# Side-chain swaps in a nanobody against ORF19

The target was ORF19 from Nitrosopumilaceae spindle-shaped virus, and the sequence used may represent a single domain of the protein.

Target sequence: MAKRGLDIMSLIVHLLNQISQYEVGNIDKLPTVKEYKKLFNSLDFDEIDNFLRGCESHISSVQKTEHLVESQKKDICHNVLVLYKMAKPIATKKMKSRLMGDLKQ

Starting nanobody (VHH): EVQLVESGGGLVQAGGSLRLFCAASGFTFGPYSSAWLRQAPGKRREWVALIFRAGSTEYADSVKDRFTISRDNAKNTVSLQMNSLKPEDTAIYFCARLLPGGGNLWGQGTQVTVSS

Co-folded model of the target and the binder:
């Protein structure tokens, strides 16, 4: 996985592509929930905050895409929401840590 | 220079309501993750409510279902609606804004006093 200098939208697209490739049978397995959480924990707050925002922007973009049929839009948006729901608790922890760390300093 | 200023604090009877506002002056590039925190007498400052850039929210257990954080990006403000107030909610309330690239902005705080 990419480190510092990570383009968050590229990460989102990469993770969605993995899910797509799995769904069509091109790869045998996806990362486990633990592996996704390890990835999200490796992000700093700005990165994971941007990840959540990027997920919402992507859903909006997919919903406006004229050449996709409704079942395709629904599937893509579902997959984005799965990633979002795994990332959100970790983002919450990082936000709290940043605020409380600032108070101790 | 961007400054945060809290307002809307005051004295209120238990069971009452108050709405706090946090206004930011200066230029903004978009929504920021923001928070309300409070500091009761003799206690450390604690978080109360969070709002992410995406707009989702989180609340401390002690205020859940009584307080609501919201954001108005056009006015560059964040607010905290506080209902069913208890004497235990008495504190100085601070807003914070999480800046890209690290660092946080803090307001001066506004006093909320809830009498029994």
């Amino acid at each position: 996985m990419a480190k510092r200098g990570l383009d968050i939208m590229s990460l989102i697209v990469h993770l969605l592509n993995q899910i797509s490739q799995y769904e069509v049978g091109n790869i045998d397995k996806l990362p486990t929930v633990k592996e996704y959480k390890k990835l999200f924990n490796s992000l700093d707050f700005d990165e994971i905050d941007n990840f959540l925002r990027g997920c919402e922007s992507h859903i909006s973009s997919v919903q406006k895409t004229e050449h996709l049929v409704e079942s395709q839009k629904k599937d893509i948006c579902h997959n984005v929401l799965v990633l979002y729901k795994m990332a959100k608790p970790i983002a919450t922890k990082k936000m709290k840590s940043r605020l409380m760390g600032d108070l101790k300093q | 220079e961007v400054q945060l200023v809290e307002s809307g604090g005051g004295l209120v009877q238990a069971g009452g309501s108050l709405r706090l506002f946090c206004a930011a002056s200066g230029f903004t590039f978009g929504p920021y993750s923001s928070a309300w925190l409070r500091q009761a007498p003799g206690k450390r400052r604690e978080w109360v409510a969070l709002i992410f850039r995406a707009g989702s929210t989180e609340y401390a257990d002690s205020v859940k279902d009584r307080f609501t954080i919201s954001r108005d990006n056009a006015k560059n403000t964040v607010s905290l609606q506080m209902n069913s107030l208890k004497p235990e909610d008495t504190a100085i309330y601070f807003c914070a804004r999480l800046l890209p690239g690290g660092g946080n902005l803090w307001g001066q705080g506004t006093q909320v006093t809830v009498s029994s």

The site was almost entirely helical. It combined the target's hydrophobic F45, L52, M95, L99 and L103 with polar and charged residues, including D46, D49, N50, R53, Y84, K88, R98 and D102. The nanobody met it with all three binding loops, CDR1, CDR2 and CDR3, and with its framework residues R45, W47 and W106.

All structures and binding effects described here were predicted by computer, not measured in a laboratory. Each variant was built on and compared with the best design so far, called the parent. Swaps always refer to the nanobody, and residues are numbered sequentially along each chain rather than by an antibody scheme.

## G102Q

G102 in CDR3 only grazed the target's D46 and R98. Replacing it with glutamine was predicted to be neutral, and the starting design remained the parent. The new side chain found no lasting partner on the target, which probably explains why it mattered so little.

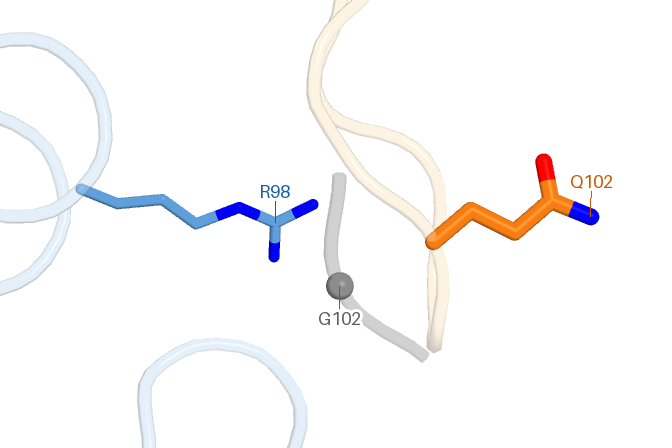
G102Q near target R98, with the old side chain in gray, the new one in orange and the target in blue. The close-ups each come from a single predicted structure, whose polar contacts are dashed; the description keeps to bonds found in a majority of the models.

## L50N, F52L, L99K and N104H

In CDR2, L50 rested against target M95 and K96, while F52 touched target F45, L52, K88, A91, T92 and M95. In CDR3, the L99 backbone hydrogen-bonded to target R98, and N104 to target R98 and D102.

The variant ranked far lower and could not be placed reliably on the target. Weakening the hydrophobic surface of CDR2 was a plausible cause, although the CDR3 swaps may also have contributed.

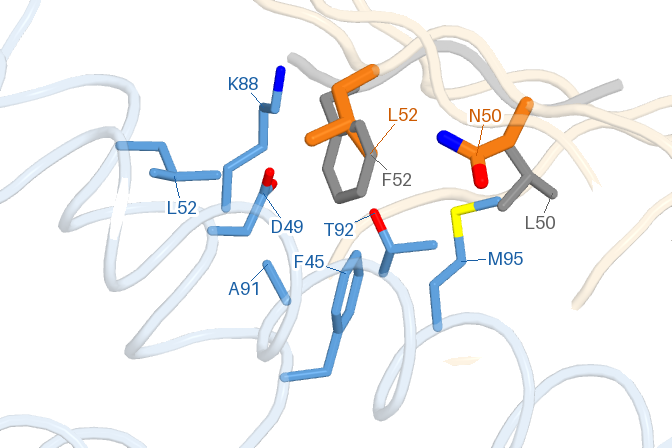
F52L and L50N with target F45, D49, L52, K88, A91, T92 and M95.

## R53Q

The nanobody's R53, in CDR2, lay against target D49 and hydrogen-bonded to target N50. It also contacted the target's own R53, bringing like charges close together.

With glutamine here, the nanobody was predicted to bind more tightly, and it became the parent. Q53 hydrogen-bonded to target D49, N50 and R53. A neutral amide can both donate and accept hydrogen bonds, so it probably suited this mixed-charge patch while relieving the repulsion.

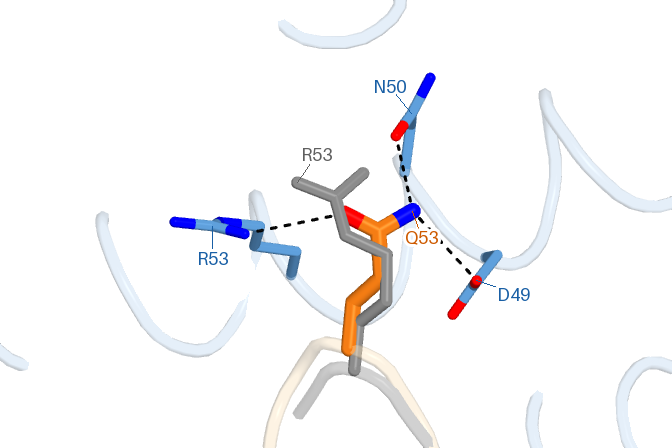
R53Q with target D49, N50 and R53.

## T28P, P31I, Q53I and L98F

In CDR1, T28 made no steady contact and P31 touched target R53. Q53 held its new hydrogen bonds, and L98 in CDR3 nestled among target F45, M95, R98 and L99.

This combination was expected to be a much weaker binder. F98 kept the same neighbours, but I31 lost contact and I53 made no hydrogen bonds. The polar losses may have been costly, though no swap could be blamed individually.

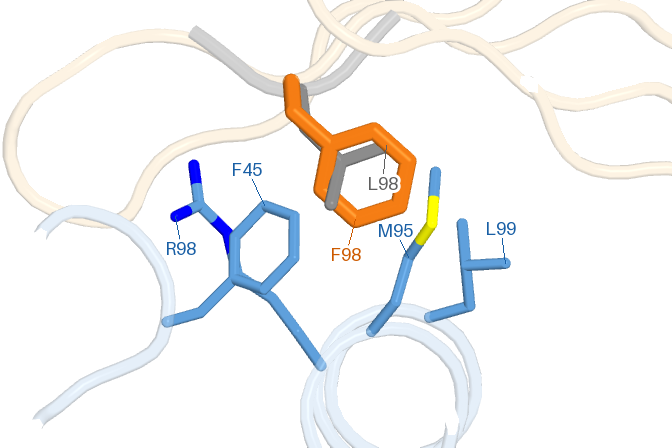
L98F with target F45, M95, R98 and L99.

## S33H, L50Q, S56K and N104S

S33 in CDR1 hydrogen-bonded to target D49 beside F45 and M95, and S56 in CDR2 bonded to target Y84. L50 covered target M95 and K96, while N104 engaged target R98 and D102.

Together, the swaps were predicted to be strongly deleterious, and no dependable binding arrangement emerged. Crowding at position 33, polarity at 50 or a lysine near target K88 could each have played a part.

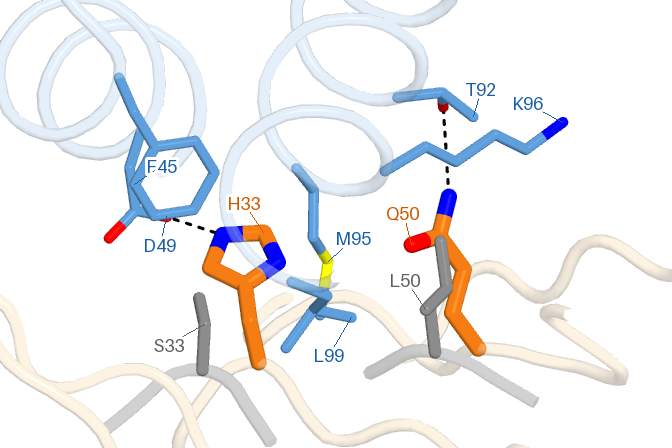
S33H and L50Q with target F45, D49, T92, M95, K96 and L99.

## S56A

This swap removed the hydroxyl through which S56 bonded to target Y84. The variant ranked level with the parent and was not kept. A56 only brushed target Y84 and K88, and the nanobody's F52 lost contact with that lysine. The hydrogen bond seemed dispensable, perhaps because water could replace it.

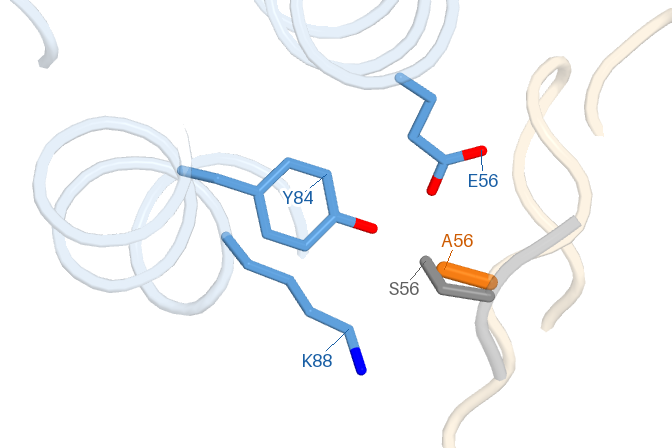
S56A with target E56, Y84 and K88.

## E58H

E58 in CDR2 formed a salt bridge with target K88 and leaned on target T92. Histidine left predicted binding essentially unchanged, so the parent stayed. H58 kept the T92 contact, but neither it nor the nanobody's F52 reached K88. Salt bridges often barely repay the cost of shedding water, which may have applied here.

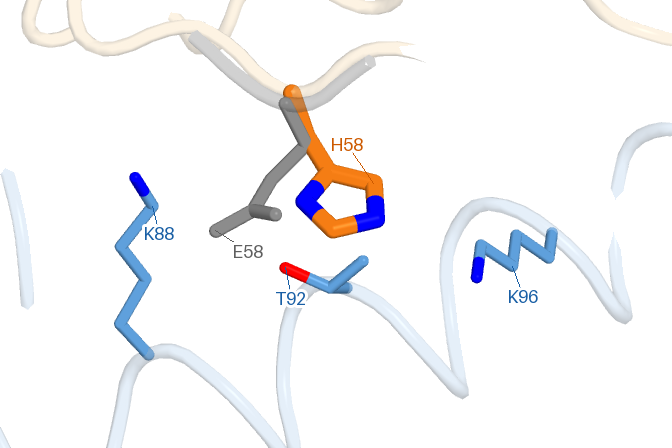
E58H with target K88, T92 and K96.

## A54S and G102Q

A54 in CDR2 made only glancing contact with target L52, R53, E56 and Y84, as G102 did with target D46 and R98.

The pair ranked higher, and both swaps were carried forward. S54 settled against target L52 and hydrogen-bonded to target Y84, while the nanobody's S56 gained a bond to target K88. Q102 again had no steady partner and had been neutral alone, so the serine was the likelier source of the gain.

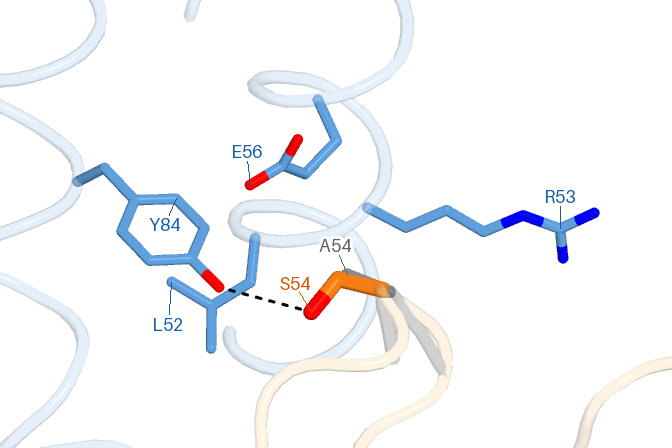
A54S with target L52, R53, E56 and Y84.

## S33A

S33 sat against target F45 and M95, with its hydroxyl bonded to target D49. The alanine variant was predicted to bind more weakly. A33 preserved the nonpolar contacts, pointing to the missing hydrogen bond as the cause. The same chemical change had been neutral at position 56, so a hydroxyl's value apparently depended on its partner and surroundings.

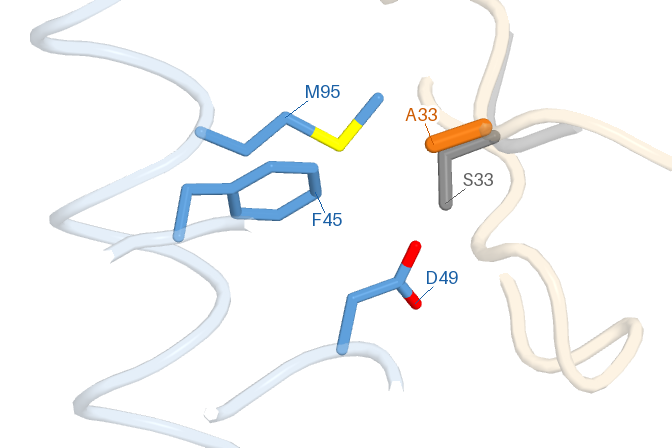
S33A with target F45, D49 and M95.

## S33Y, F52P, T57I and G103E

S33 bonded to target D49, and F52 covered the patch around target F45 and M95. Backbone hydrogen bonds linked T57 in CDR2 to target K88, and G103 in CDR3 to target R98.

The variant fell far below the parent in rank, with no trustworthy model of the complex. Tyrosine may have been too bulky at 33, and proline both removed an aromatic ring and could have distorted CDR2.

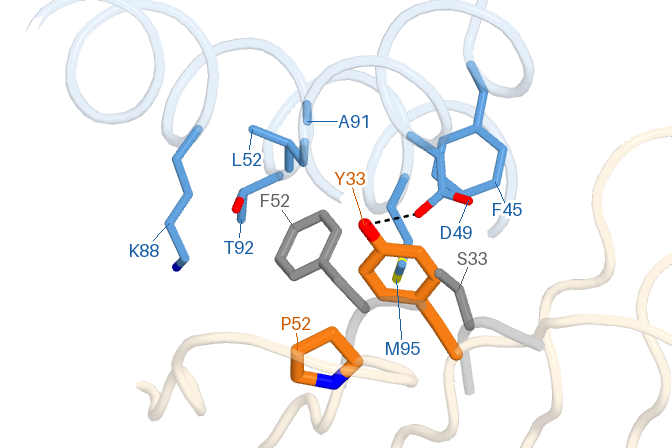
S33Y and F52P with target F45, D49, L52, K88, A91, T92 and M95.

## S33A and Q53R

S33 and Q53 both hydrogen-bonded to target D49, and Q53 also bonded to target R53. Swapping them was predicted to be deleterious.

A33 again lacked its bond. The restored arginine bonded to target N50 but renewed the like-charge encounter with target R53, and the nanobody's S54 lost its bond to target Y84. The result agreed with the earlier single swaps at both positions.

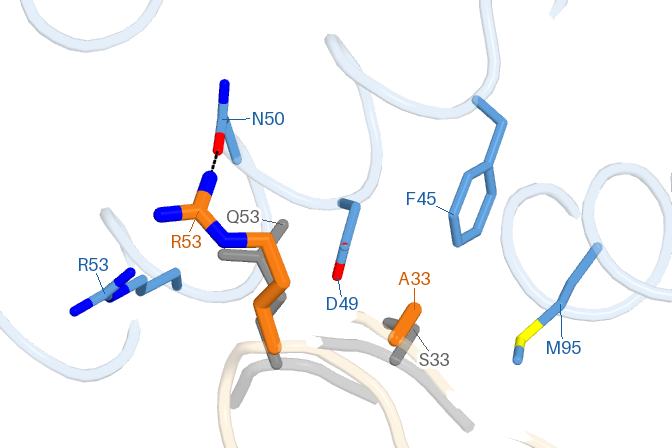
Q53R and S33A with target F45, D49, N50, R53 and M95.

## L50T, F52Y, S54N and T57D

These swaps all lay in CDR2, where L50 and F52 flanked target M95, S54 bonded to target Y84, and the T57 backbone bonded to target K88.

Predicted binding was much weaker. N54 kept the Y84 bond, but T50 lost target K96, and Y52 gave up target L52 and A91 while bonding to T92. Target K88 lost its backbone bond and its salt bridge with the nanobody's E58. New polar contacts apparently could not offset the reduced hydrophobic fit.

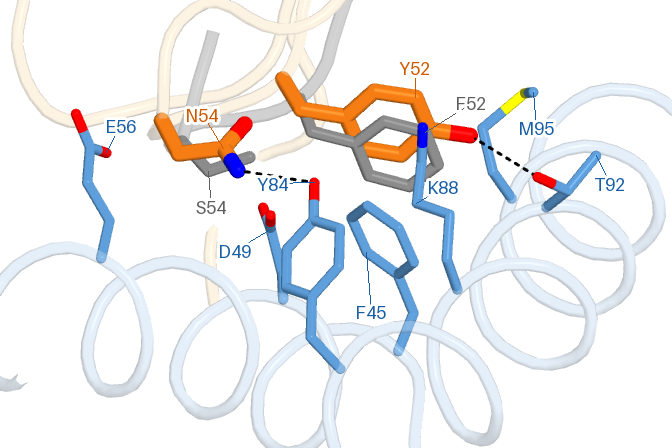
F52Y and S54N with target F45, D49, E56, Y84, K88, T92 and M95.

## A96F and N104V

In CDR3, A96 scarcely reached target L99, whereas N104 hydrogen-bonded to target D102 and to the backbone and side chain of target R98.

This variant ranked far lower. F96 gained contact with target L99 and L103, but V104 lost the R98 bonds, and the nanobody's W106 lost its contact with L99 and its bond to D102. Valine cannot replace an amide's hydrogen bonds, and the added ring may have displaced W106.

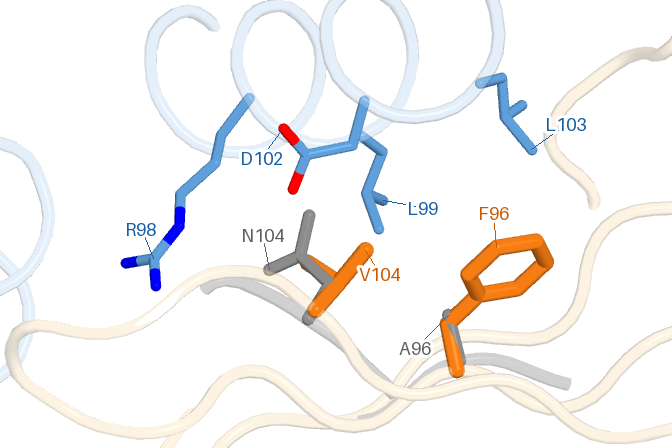
N104V and A96F with target R98, L99, D102 and L103.

## S34M and Q53I

S34 in CDR1 lightly touched target M95, and Q53 bonded to target D49 and R53. The double swap was expected to give a far weaker binder. M34 made no steady contact, and I53 stayed beside D49 and R53 without bonding to either. That loss was a likely contributor, although methionine may also have disturbed the nanobody's own packing.

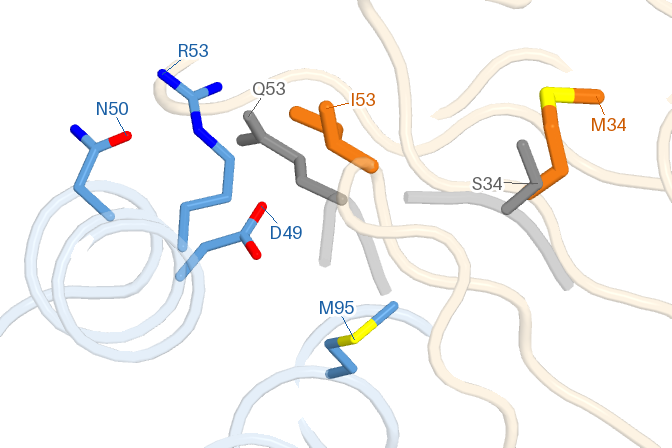
Q53I and S34M with target D49, N50, R53 and M95.

## F29S, G30S, P31G and Y32Q

Of these consecutive CDR1 residues, only P31 made steady contact, against target R53. Rewriting the stretch was predicted to be beneficial, and the variant became the parent.

None of the new residues engaged the target consistently, and the nanobody's S33 lost contact with target M95. The contacts therefore did not explain the gain, though a change in loop shape or flexibility was possible.

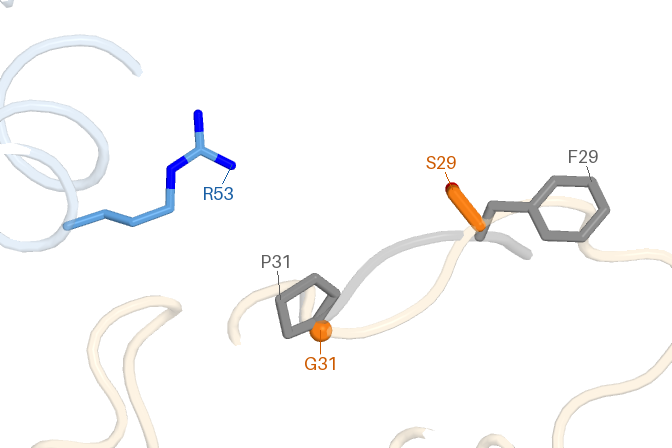
P31G and F29S with target R53.

## L50I, I51F, F52L and P100A

L50 and F52 lay over the patch around target M95, which neighbouring I51 only skimmed. P100 in CDR3 sat at the fringe of target D46 and R98.

Although every swap stayed nonpolar, the variant was predicted to bind far more weakly. I50 touched target T92 and M95, while leucine at 52 retained only target F45 and T92. The nanobody's E58 moved its salt bridge from target K88 to K96. Side-chain shape probably mattered here as well as hydrophobicity.

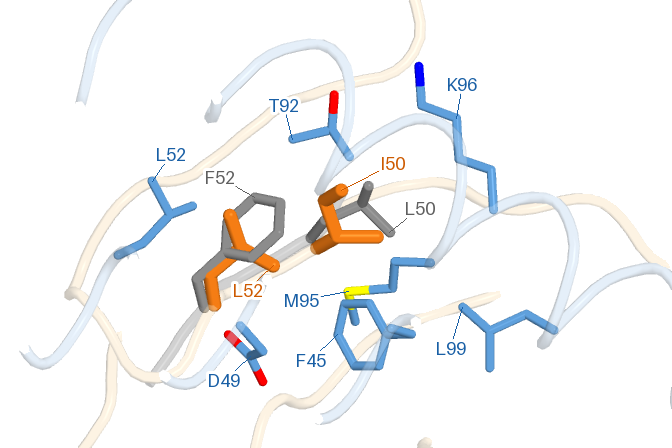
F52L and L50I with target F45, D49, L52, T92, M95, K96 and L99.

## Q53Y

In this parent, Q53 hydrogen-bonded to target D49, N50 and R53. Tyrosine was predicted to be strongly deleterious. Y53 kept the backbone bond to D49 and lay against the target's arginine, but made no side-chain hydrogen bonds. As a lone swap, it gave good reason to infer that this patch favored glutamine's amide over aromatic bulk.

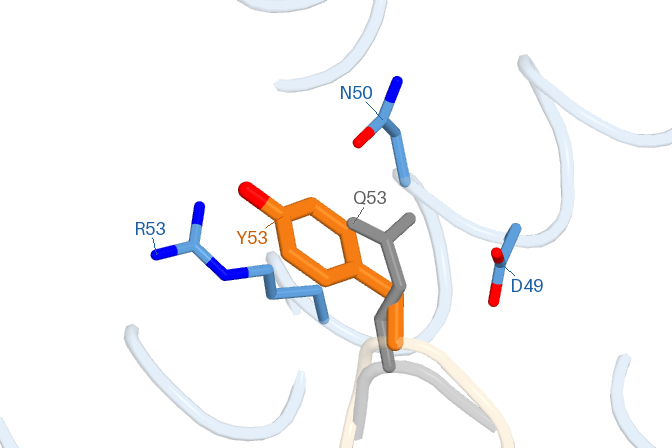
Q53Y with target D49, N50 and R53.

## Q53T and S54A

Q53 bridged target D49, N50 and R53, while S54 touched target L52 and bonded to Y84. The variant ranked lower. T53 bonded only to D49, and A54 shifted toward target R53 and E56. The nanobody's S56 and T57 also lost contacts with target K88. Threonine was probably too short to span the patch, and alanine had no hydroxyl to offer Y84.

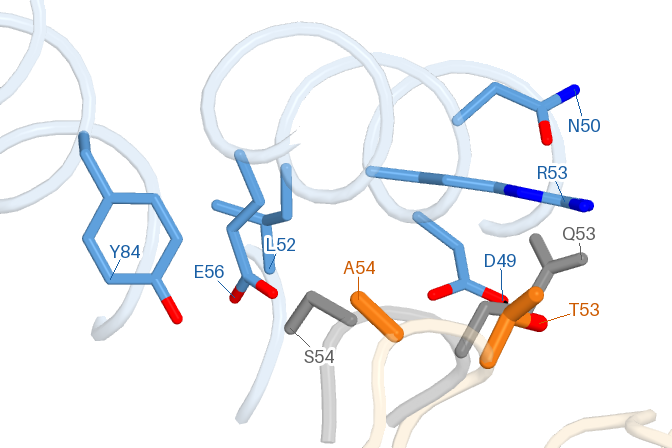
Q53T and S54A with target D49, N50, L52, R53, E56 and Y84.

## L50V and L98D

Both leucines touched target M95, with L50 also reaching target K96, and L98 reaching target F45, R98 and L99. The result was expected to be a much weaker binder, and its position on the target was uncertain. Burying a charged aspartate among hydrophobic residues was the likeliest penalty, though the shorter valine may have added to it.

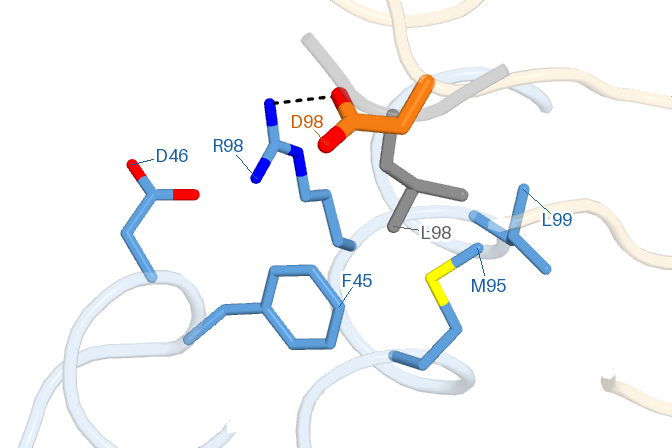
L98D with target F45, D46, M95, R98 and L99.

## The final design

The best design carried F29S, G30S, P31G, Y32Q, R53Q, A54S and G102Q. It ranked far higher than the starting nanobody, and its interface was modelled with confidence.

Final sequence: EVQLVESGGGLVQAGGSLRLFCAASGFTSSGQSSAWLRQAPGKRREWVALIFQSGSTEYADSVKDRFTISRDNAKNTVSLQMNSLKPEDTAIYFCARLLPGQGNLWGQGTQVTVSS

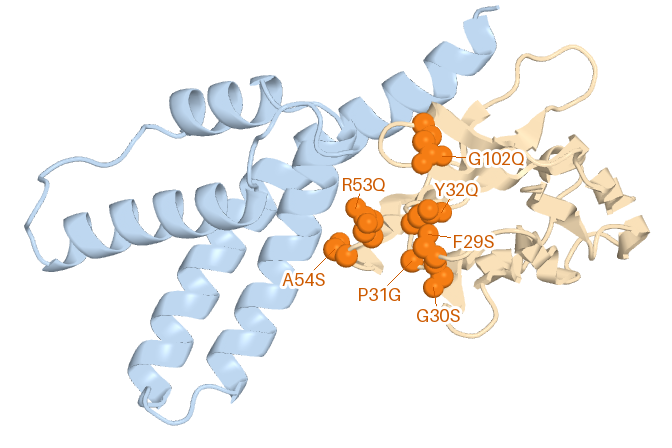
The final complex, with the target in pale blue, the nanobody in pale orange and side chains that differ from the start as orange spheres.

## What ORF19 wants from a binder

The predictions favored a hydrophobic centre, with the nanobody's L50, F52 and L98 covering the patch around target F45, M95 and L99, and its W106 extending to target L103. Every variant that altered positions 50, 52 or 98 ranked far lower, although each carried other swaps too.

Around that centre, they favored neutral hydrogen-bonding side chains. The clearest cases were serine at 33, facing target D49, and glutamine at 53, spanning target D49, N50 and R53. Serine at 54, facing target Y84, and asparagine at 104, facing target R98 and D102, were supported by combined swaps. Nanobody positions 56, 58 and 102 tolerated the single swaps tried, and small or polar residues at 29 to 32 were favored as a group.

The predictions argued against positive charge or hydrophobic bulk at 53, and against removing the hydroxyl at 33. Less directly, they also disfavored large side chains at 33 or 96, and any charge, added polarity or altered shape in the hydrophobic centre.